Engineer: The target is small ribosomal subunit protein bS6 from a Deltaproteobacteria bacterium: MQQYETLFVLHPEVPEAHVREIIERAKKLLEGMGAQVGQVHEWGLRDLAYPIQKLRRGNYVVIEYAATGEAVRELERTLRIADEVLRYISVRAAEVTRKVRPSRRKPVRPAAVADAPATVE

The starting design is a 65-residue minibinder: SRRRNRRIYYIMLLLYGEEFEDYLDRMAEALERGDDERFEEILDELYEEDPPVKKEMEEIMEAEQ

Backbone model:
């Protein structure tokens, strides 16, 4: 078990209720793999000084947790394929990483509007 | 502090990784050496060049407290 932080940016059109759902799914994924979730920081929708994928706003989330490396990789796999996620990075305490991981490219708007049917995993 | 400087670095890497590659490399080097004073010097240089980035980072760091 190691201490990790995962930081990610969500598409600005994702509603706050859906942001909370994404966070809860991430927490359940981690906990189901034996992780201990600590603090979650939601900084809200903010203007970006520099665009991400040509978007000038984004929503920031940080999840602090203790987990195995396998749990981190599984969380990152789900973030990589999620239409709502623009960028993510995971860091282990006491390491310095130099890579940001982009999410899947989004040639069209994400289908994360409130009335969309839930996707079962 | 070292923990605060680490968090600043990772937020900047996440948000501005493509825009400030040279600054971020220098900041990462300072973090690897544990040289907080050098990290803060590099950060101040960046903030002088880009006041909107400074404002955004200060708001984020205040919200984290």
């Amino acid at each position: 078990m190691q201490q990790y932080e995962t930081l990610f940016v969500l598409h600005p059109e994702v509603p706050e209720a859906h942001v909370r759902e994404i966070i809860e799914r991430a927490k359940k994924l981690l906990e189901g793999m034996g992780a201990q979730v600590g603090q979650v920081h939601e900084w809200g929708l903010r203007d970006l000084a520099y665009p991400i994928q040509k978007l000038r706003r984004g929503n920031y989330v940080v999840i602090e947790y203790a987990a195995t490396g396998e749990a981190v990789r599984e969380l990152e796999r789900t973030l990589r394929i999620a239409d709502e996620v623009l960028r993510y990075i995971s860091v282990r305490a006491a390491e310095v990483t130099r890579k940001v991981r982009p999410s899947r490219r989004k040639p069209v708007r994400p289908a994360a509007v409130a009335d969309a049917p839930a996707t079962v995993e | 502090s070292r923990r605060r400087n680490r968090r600043i670095y990772y937020i900047m890497l996440l948000l501005y990784g493509e825009e400030f590659e040279d600054y971020l490399d220098r900041m990462a080097e300072a973090l690897e050496r544990g040289d907080d004073e050098r990290f803060e010097e590099i950060l101040d240089e960046l903030y002088e060049e880009d006041p909107p980035v400074k404002k955004e980072m200060e708001e984020i760091m205040e919200a984290e407290q």

Where does it sit?

Analyst: Its first helix lies across target strands bearing Leu7, Val9, Trp43 and Ile89. Helix 2 meets the target's Val96 and Arg98, while helix 4 reaches its Trp43, Leu48 and Tyr50. All structures and outcomes here are computed, not measured.

Engineer: What happens with p.Leu14Met and p.Glu32Ala in the binder?

Analyst: The variant ranks worse, with no reliable pose. Leu14 normally nestles among target Leu7, Val9 and Tyr88, and Glu32 pairs with target Arg98. Methionine is more flexible and alanine uncharged, so either could be responsible.

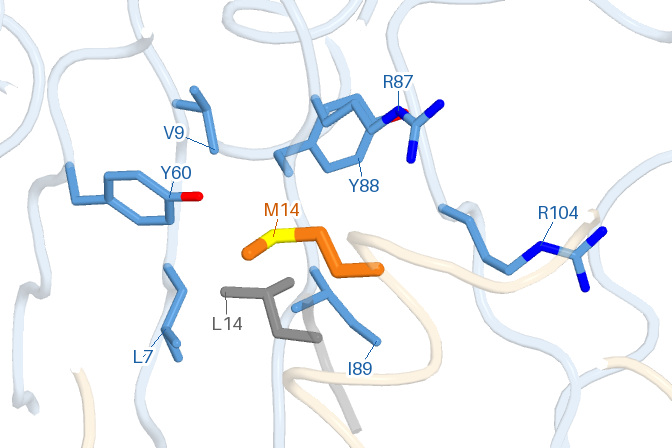
Mutation p.Leu14Met near target Leu7, Val9 and Ile89, with the old side chain gray, the new orange and the target blue. Here and below, any dashes link polar atoms that lie close in one sampled model; the text follows the consensus of the predictions, so the two can differ.

Engineer: And p.Arg7Thr with p.Tyr16Phe?

Analyst: Predicted affinity is far lower, and the placement is uncertain. Threonine cannot reproduce Arg7's salt bridges to target Glu5 and Glu64. Phenylalanine also removes a hydroxyl beside target Tyr50.

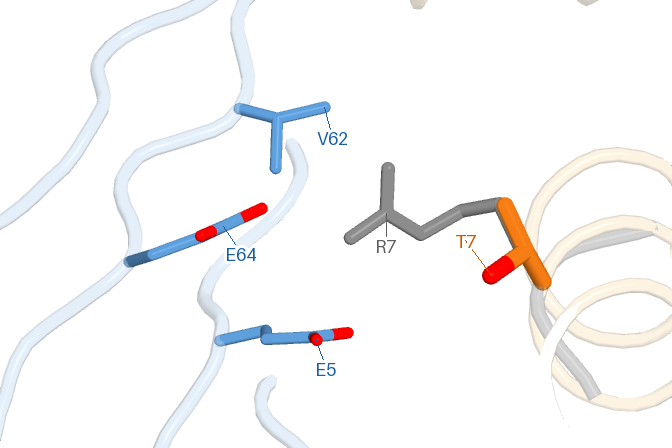
Mutation p.Arg7Thr, overlaid on the earlier pose, near target Glu5, Val62 and Glu64.

Engineer: What about p.Phe20Glu and p.Glu64Leu?

Analyst: That ranks far worse, again without a dependable pose. In the starting design, Phe20 rests on target Tyr50 and the binder's Glu64 on target Trp43. Which substitution hurts is unclear.

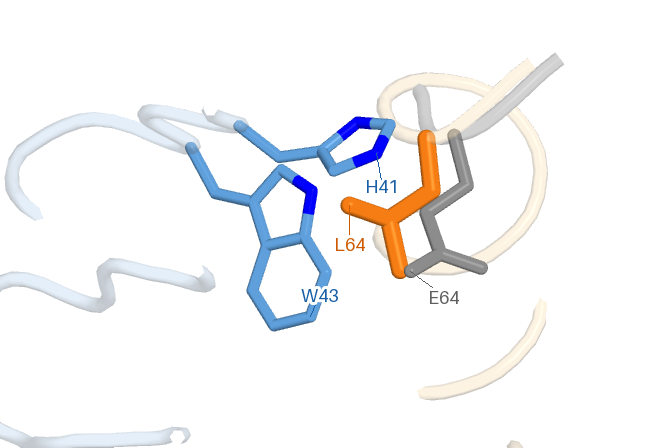
Mutation p.Glu64Leu, overlaid on the earlier pose, near target His41 and Trp43.

Engineer: How do p.Tyr10Asn and p.Glu29Asp fare?

Analyst: They rank better, and this variant becomes the current lead. Tyr10 touched target Ile89, Val91 and Thr97 and made backbone hydrogen bonds; Asn10 keeps only Val91. However, Leu14 now reaches target Ile89, and Leu15 bonds to target Arg87 through its backbone, so the smaller residue may let helix 1 settle. Asp29 also forms a salt bridge with target Arg98, which glutamate only grazed. Either mutation could supply the gain.

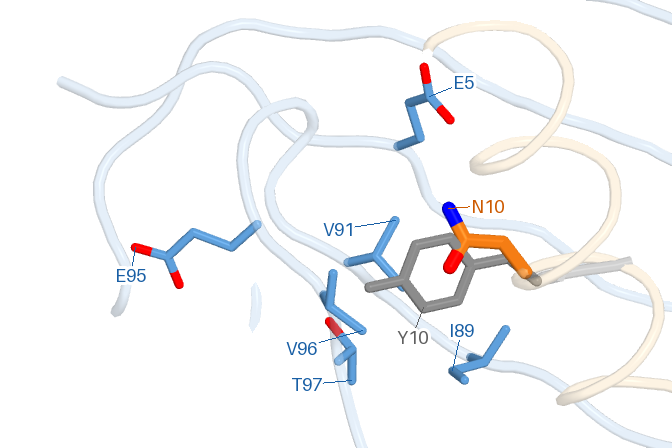
Mutation p.Tyr10Asn near target Ile89, Val91 and Thr97.

Engineer: On that background, what do p.Arg6Lys and p.Leu14Ala do?

Analyst: Predicted affinity is much lower. Lys6 keeps the hydrogen bond to target Glu95's backbone, but Ala14 loses target Val9, Arg87 and Tyr88. An underfilled hydrophobic patch is the likelier cause.

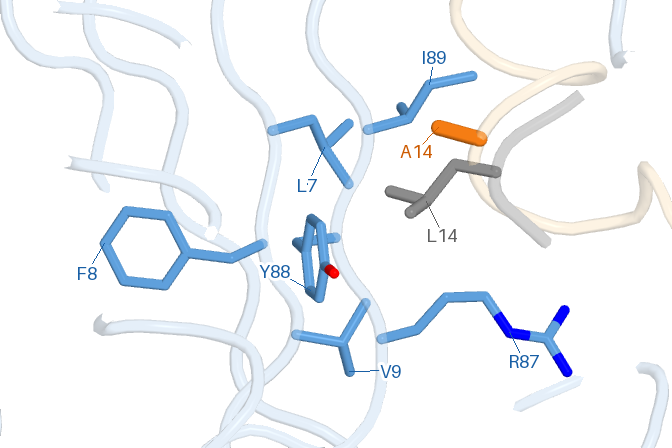
Mutation p.Leu14Ala near target Leu7, Val9, Arg87 and Tyr88.

Engineer: And p.Asp25Pro with p.Ile60Ala?

Analyst: This variant ranks far worse. Ile60, in helix 4, covers target Trp43 and Tyr60, whereas alanine holds no lasting contact. Position 25 only brushes the target either way, but proline may distort helix 2.

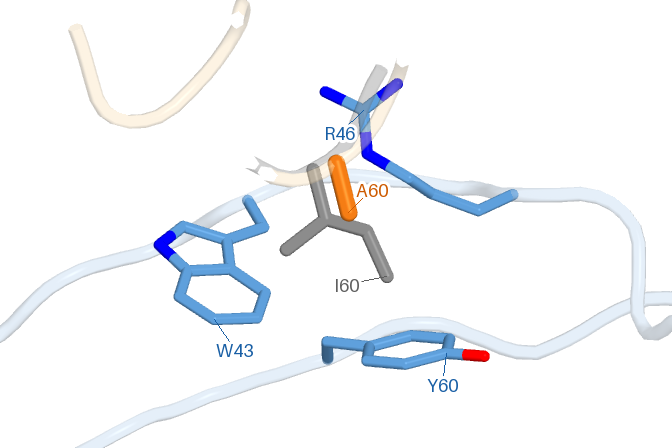
Mutation p.Ile60Ala near target Trp43, Arg46 and Tyr60.

Engineer: What comes of p.Arg6Ser with p.Phe20Glu?

Analyst: It ranks worse. Serine gives up Arg6's hydrogen bond to the backbone of target Glu95. Glu20 still lies against target Tyr50 and adds a hydrogen bond to it, so glutamate here is compatible with a defined pose, though not necessarily harmless.

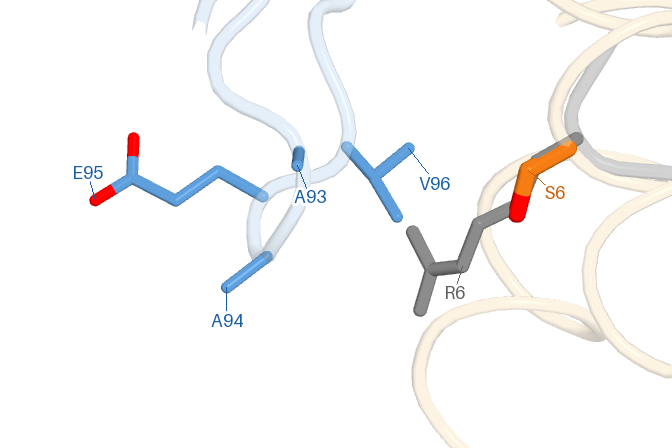
Mutation p.Arg6Ser near target Ala93, Ala94 and Glu95.

Engineer: How about p.Asn10Leu and p.Glu19Tyr?

Analyst: Predicted affinity is far lower, which the contacts don't explain. Leu10 meets target Val91 as asparagine does, and Tyr19 keeps target Tyr50 while adding a hydrogen bond to target Pro51's backbone.

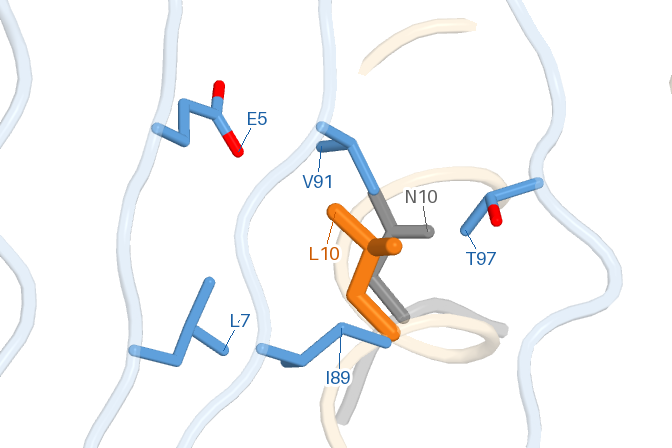
Mutation p.Asn10Leu near target Leu7, Ile89 and Val91.

Engineer: And p.Ile11Val with p.Gly17Glu?

Analyst: This pair ranks better and joins the current lead. Val11 stays on target Trp43, and Arg7 now reaches that ring too, perhaps because valine leaves room. Glu17 only skims target Lys99, Val100 and Arg101, but replacing glycine may steady helix 1. The contributions cannot be separated.

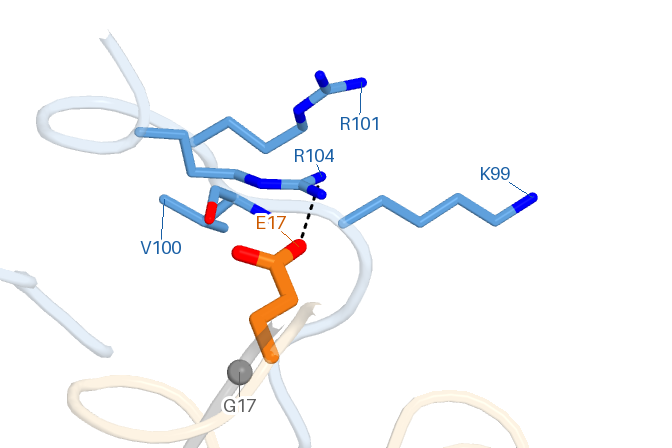
Mutation p.Gly17Glu near target Lys99, Val100 and Arg101.

Engineer: What follows from p.Arg7Lys and p.Glu32Trp?

Analyst: The variant ranks much worse, and its pose shifts. Lys7 keeps target Glu5 but loses the target's Glu64 and Trp43; arginine's broader charged group probably spans the acids more easily. Trp32 leans on target Arg98 without glutamate's salt bridge or its contact with target Val96.

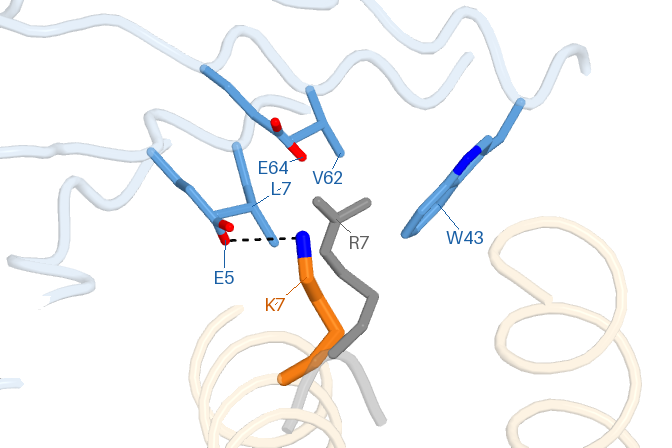
Mutation p.Arg7Lys near target Glu5, Trp43 and Glu64.

Engineer: What about p.Leu13Phe and p.Leu15Phe?

Analyst: Predicted affinity ends up far lower. Phe13 extends to target Arg98 and Lys99, while Phe15 trades target Tyr60 for Leu48 and Ile52. The rings reach more surface but may fit less well than leucine.

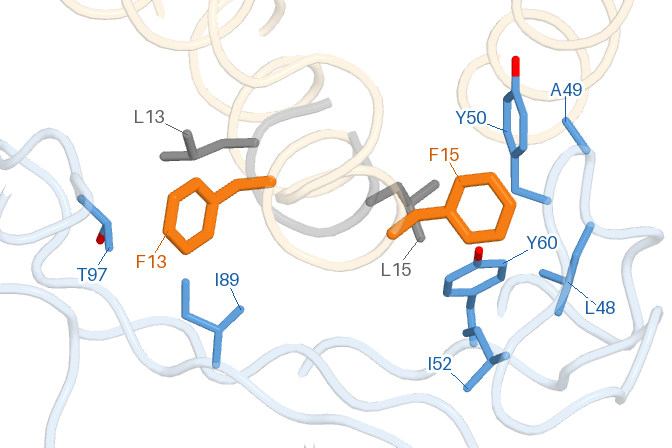
Mutations p.Leu13Phe and p.Leu15Phe near target Leu48, Ile52, Tyr60, Ile89 and Thr97.

Engineer: And p.Leu14Ile with p.Pro52Ile?

Analyst: They rank far worse. Ile14 keeps most of leucine's neighbors but misses target Val9, suggesting that the position of the branch matters. Ile52 gains packing against target Ala49, though losing proline could alter helix 4.

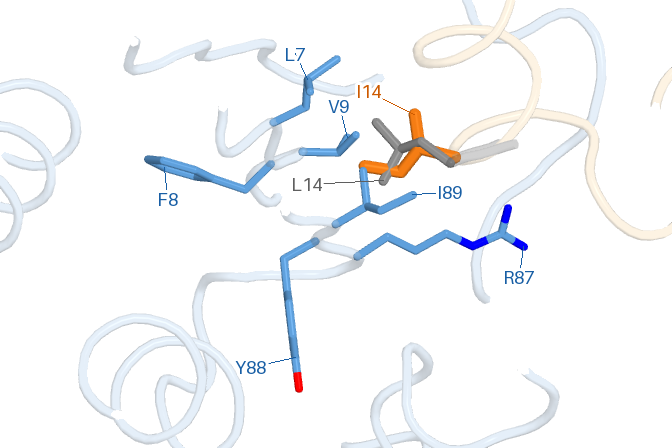
Mutation p.Leu14Ile near target Leu7, Val9 and Ile89.

Engineer: How do p.Leu14Gln and p.Glu64Met compare?

Analyst: Far worse in rank, with no trustworthy pose. Glutamine would bring a polar amide to the hydrophobic patch Leu14 occupies, a plausible penalty. Methionine also removes the binder's charge beside target Trp43.

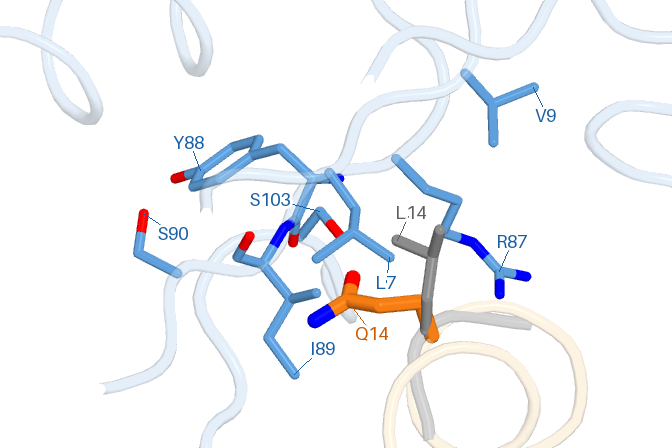
Mutation p.Leu14Gln, overlaid on the earlier pose, near target Leu7, Val9 and Ile89.

Engineer: What about p.Glu18Gln and p.Phe20Tyr?

Analyst: Predicted affinity is essentially unchanged, so the current lead stays. Position 18 has no persistent target contact in either form. Tyr20 preserves the packing on target Tyr50 and adds a hydrogen bond, without evident benefit.

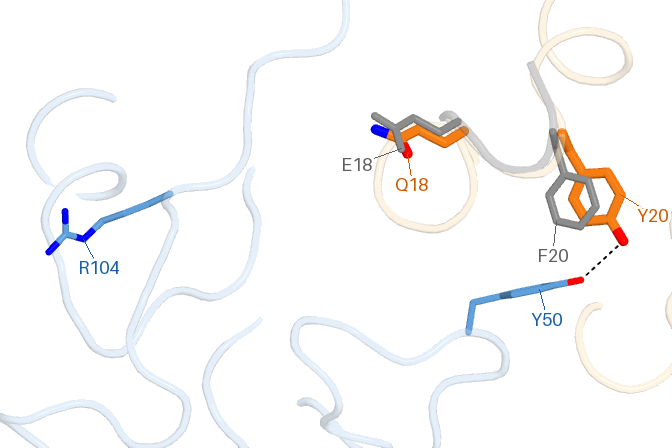
Mutations p.Phe20Tyr and p.Glu18Gln with target Tyr50 and Arg104.

Engineer: And p.Glu17Arg with p.Glu21Ala?

Analyst: Predicted affinity is higher, and the current lead takes both. Arg17 lies along target Lys99, which glutamate only skimmed, despite approaching the like charge of target Arg105. Position 21 stays clear of the target, but alanine may favor helix 2. Neither mutation can be credited alone.

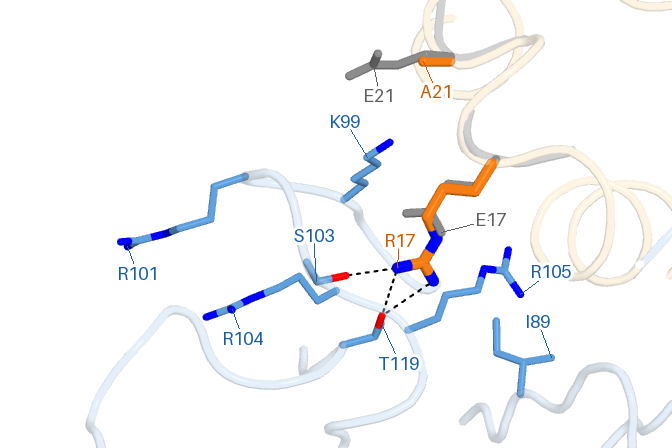
Mutations p.Glu17Arg and p.Glu21Ala with target Lys99, Arg101 and Arg105.

Engineer: What do p.Asp29His and p.Glu32Leu give?

Analyst: A far worse ranking, and no convincing pose. Both original acids form salt bridges with target Arg98, so removing them together probably releases that anchor.

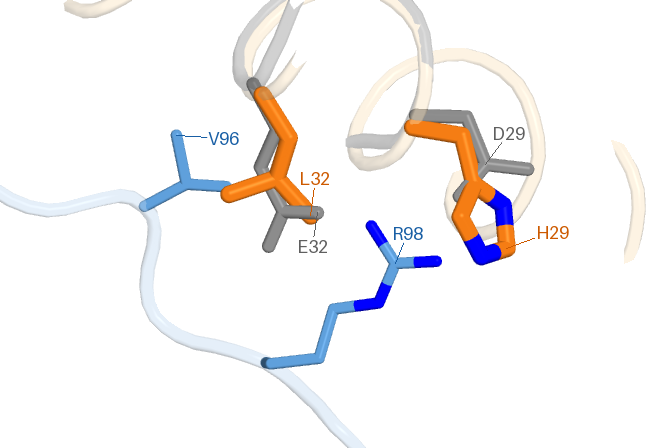
Mutations p.Asp29His and p.Glu32Leu, overlaid on the earlier pose, near target Val96 and Arg98.

Engineer: Which design is best overall?

Analyst: The one carrying p.Tyr10Asn, p.Ile11Val, p.Gly17Arg, p.Glu21Ala and p.Glu29Asp. It ranks far better than the start, with a confidently predicted interface.

Its sequence is: SRRRNRRIYNVMLLLYREEFADYLDRMADALERGDDERFEEILDELYEEDPPVKKEMEEIMEAEQ

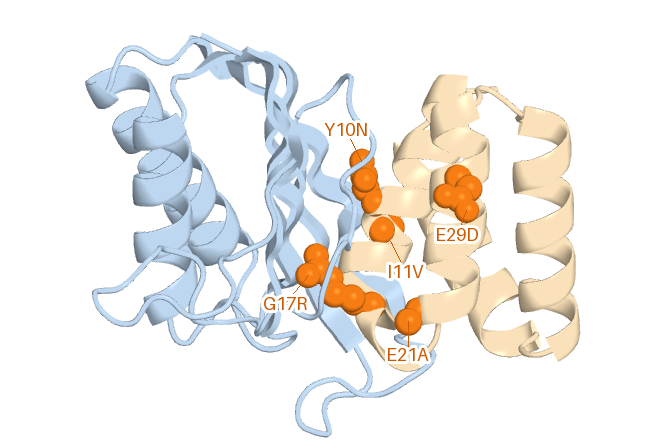
The final complex, with the target pale blue, the binder pale orange and side chains that differ from the start as orange spheres.

Engineer: So what does this target want from a binder?

Analyst: The predictions favor leucines in helix 1: Leu14 against target Val9, Tyr88 and Ile89, flanked by Leu13 on target Ile89 and Leu15 on target Tyr60. They favor Arg7 spanning target Glu5 and Glu64, a long hydrogen-bond donor at position 6, and acids at 29 and 32 facing target Arg98. Val11 and Ile60 cover target Trp43, while compact Asn10 and long Arg17 feature in the best design.

The predictions discourage replacing Leu14, putting rings at 13 and 15 together, shrinking Ile60, and removing the charges at 7, 29 or 32. Because mutations come in pairs, each individual preference remains an inference, and extra contacts alone do not guarantee a better rank.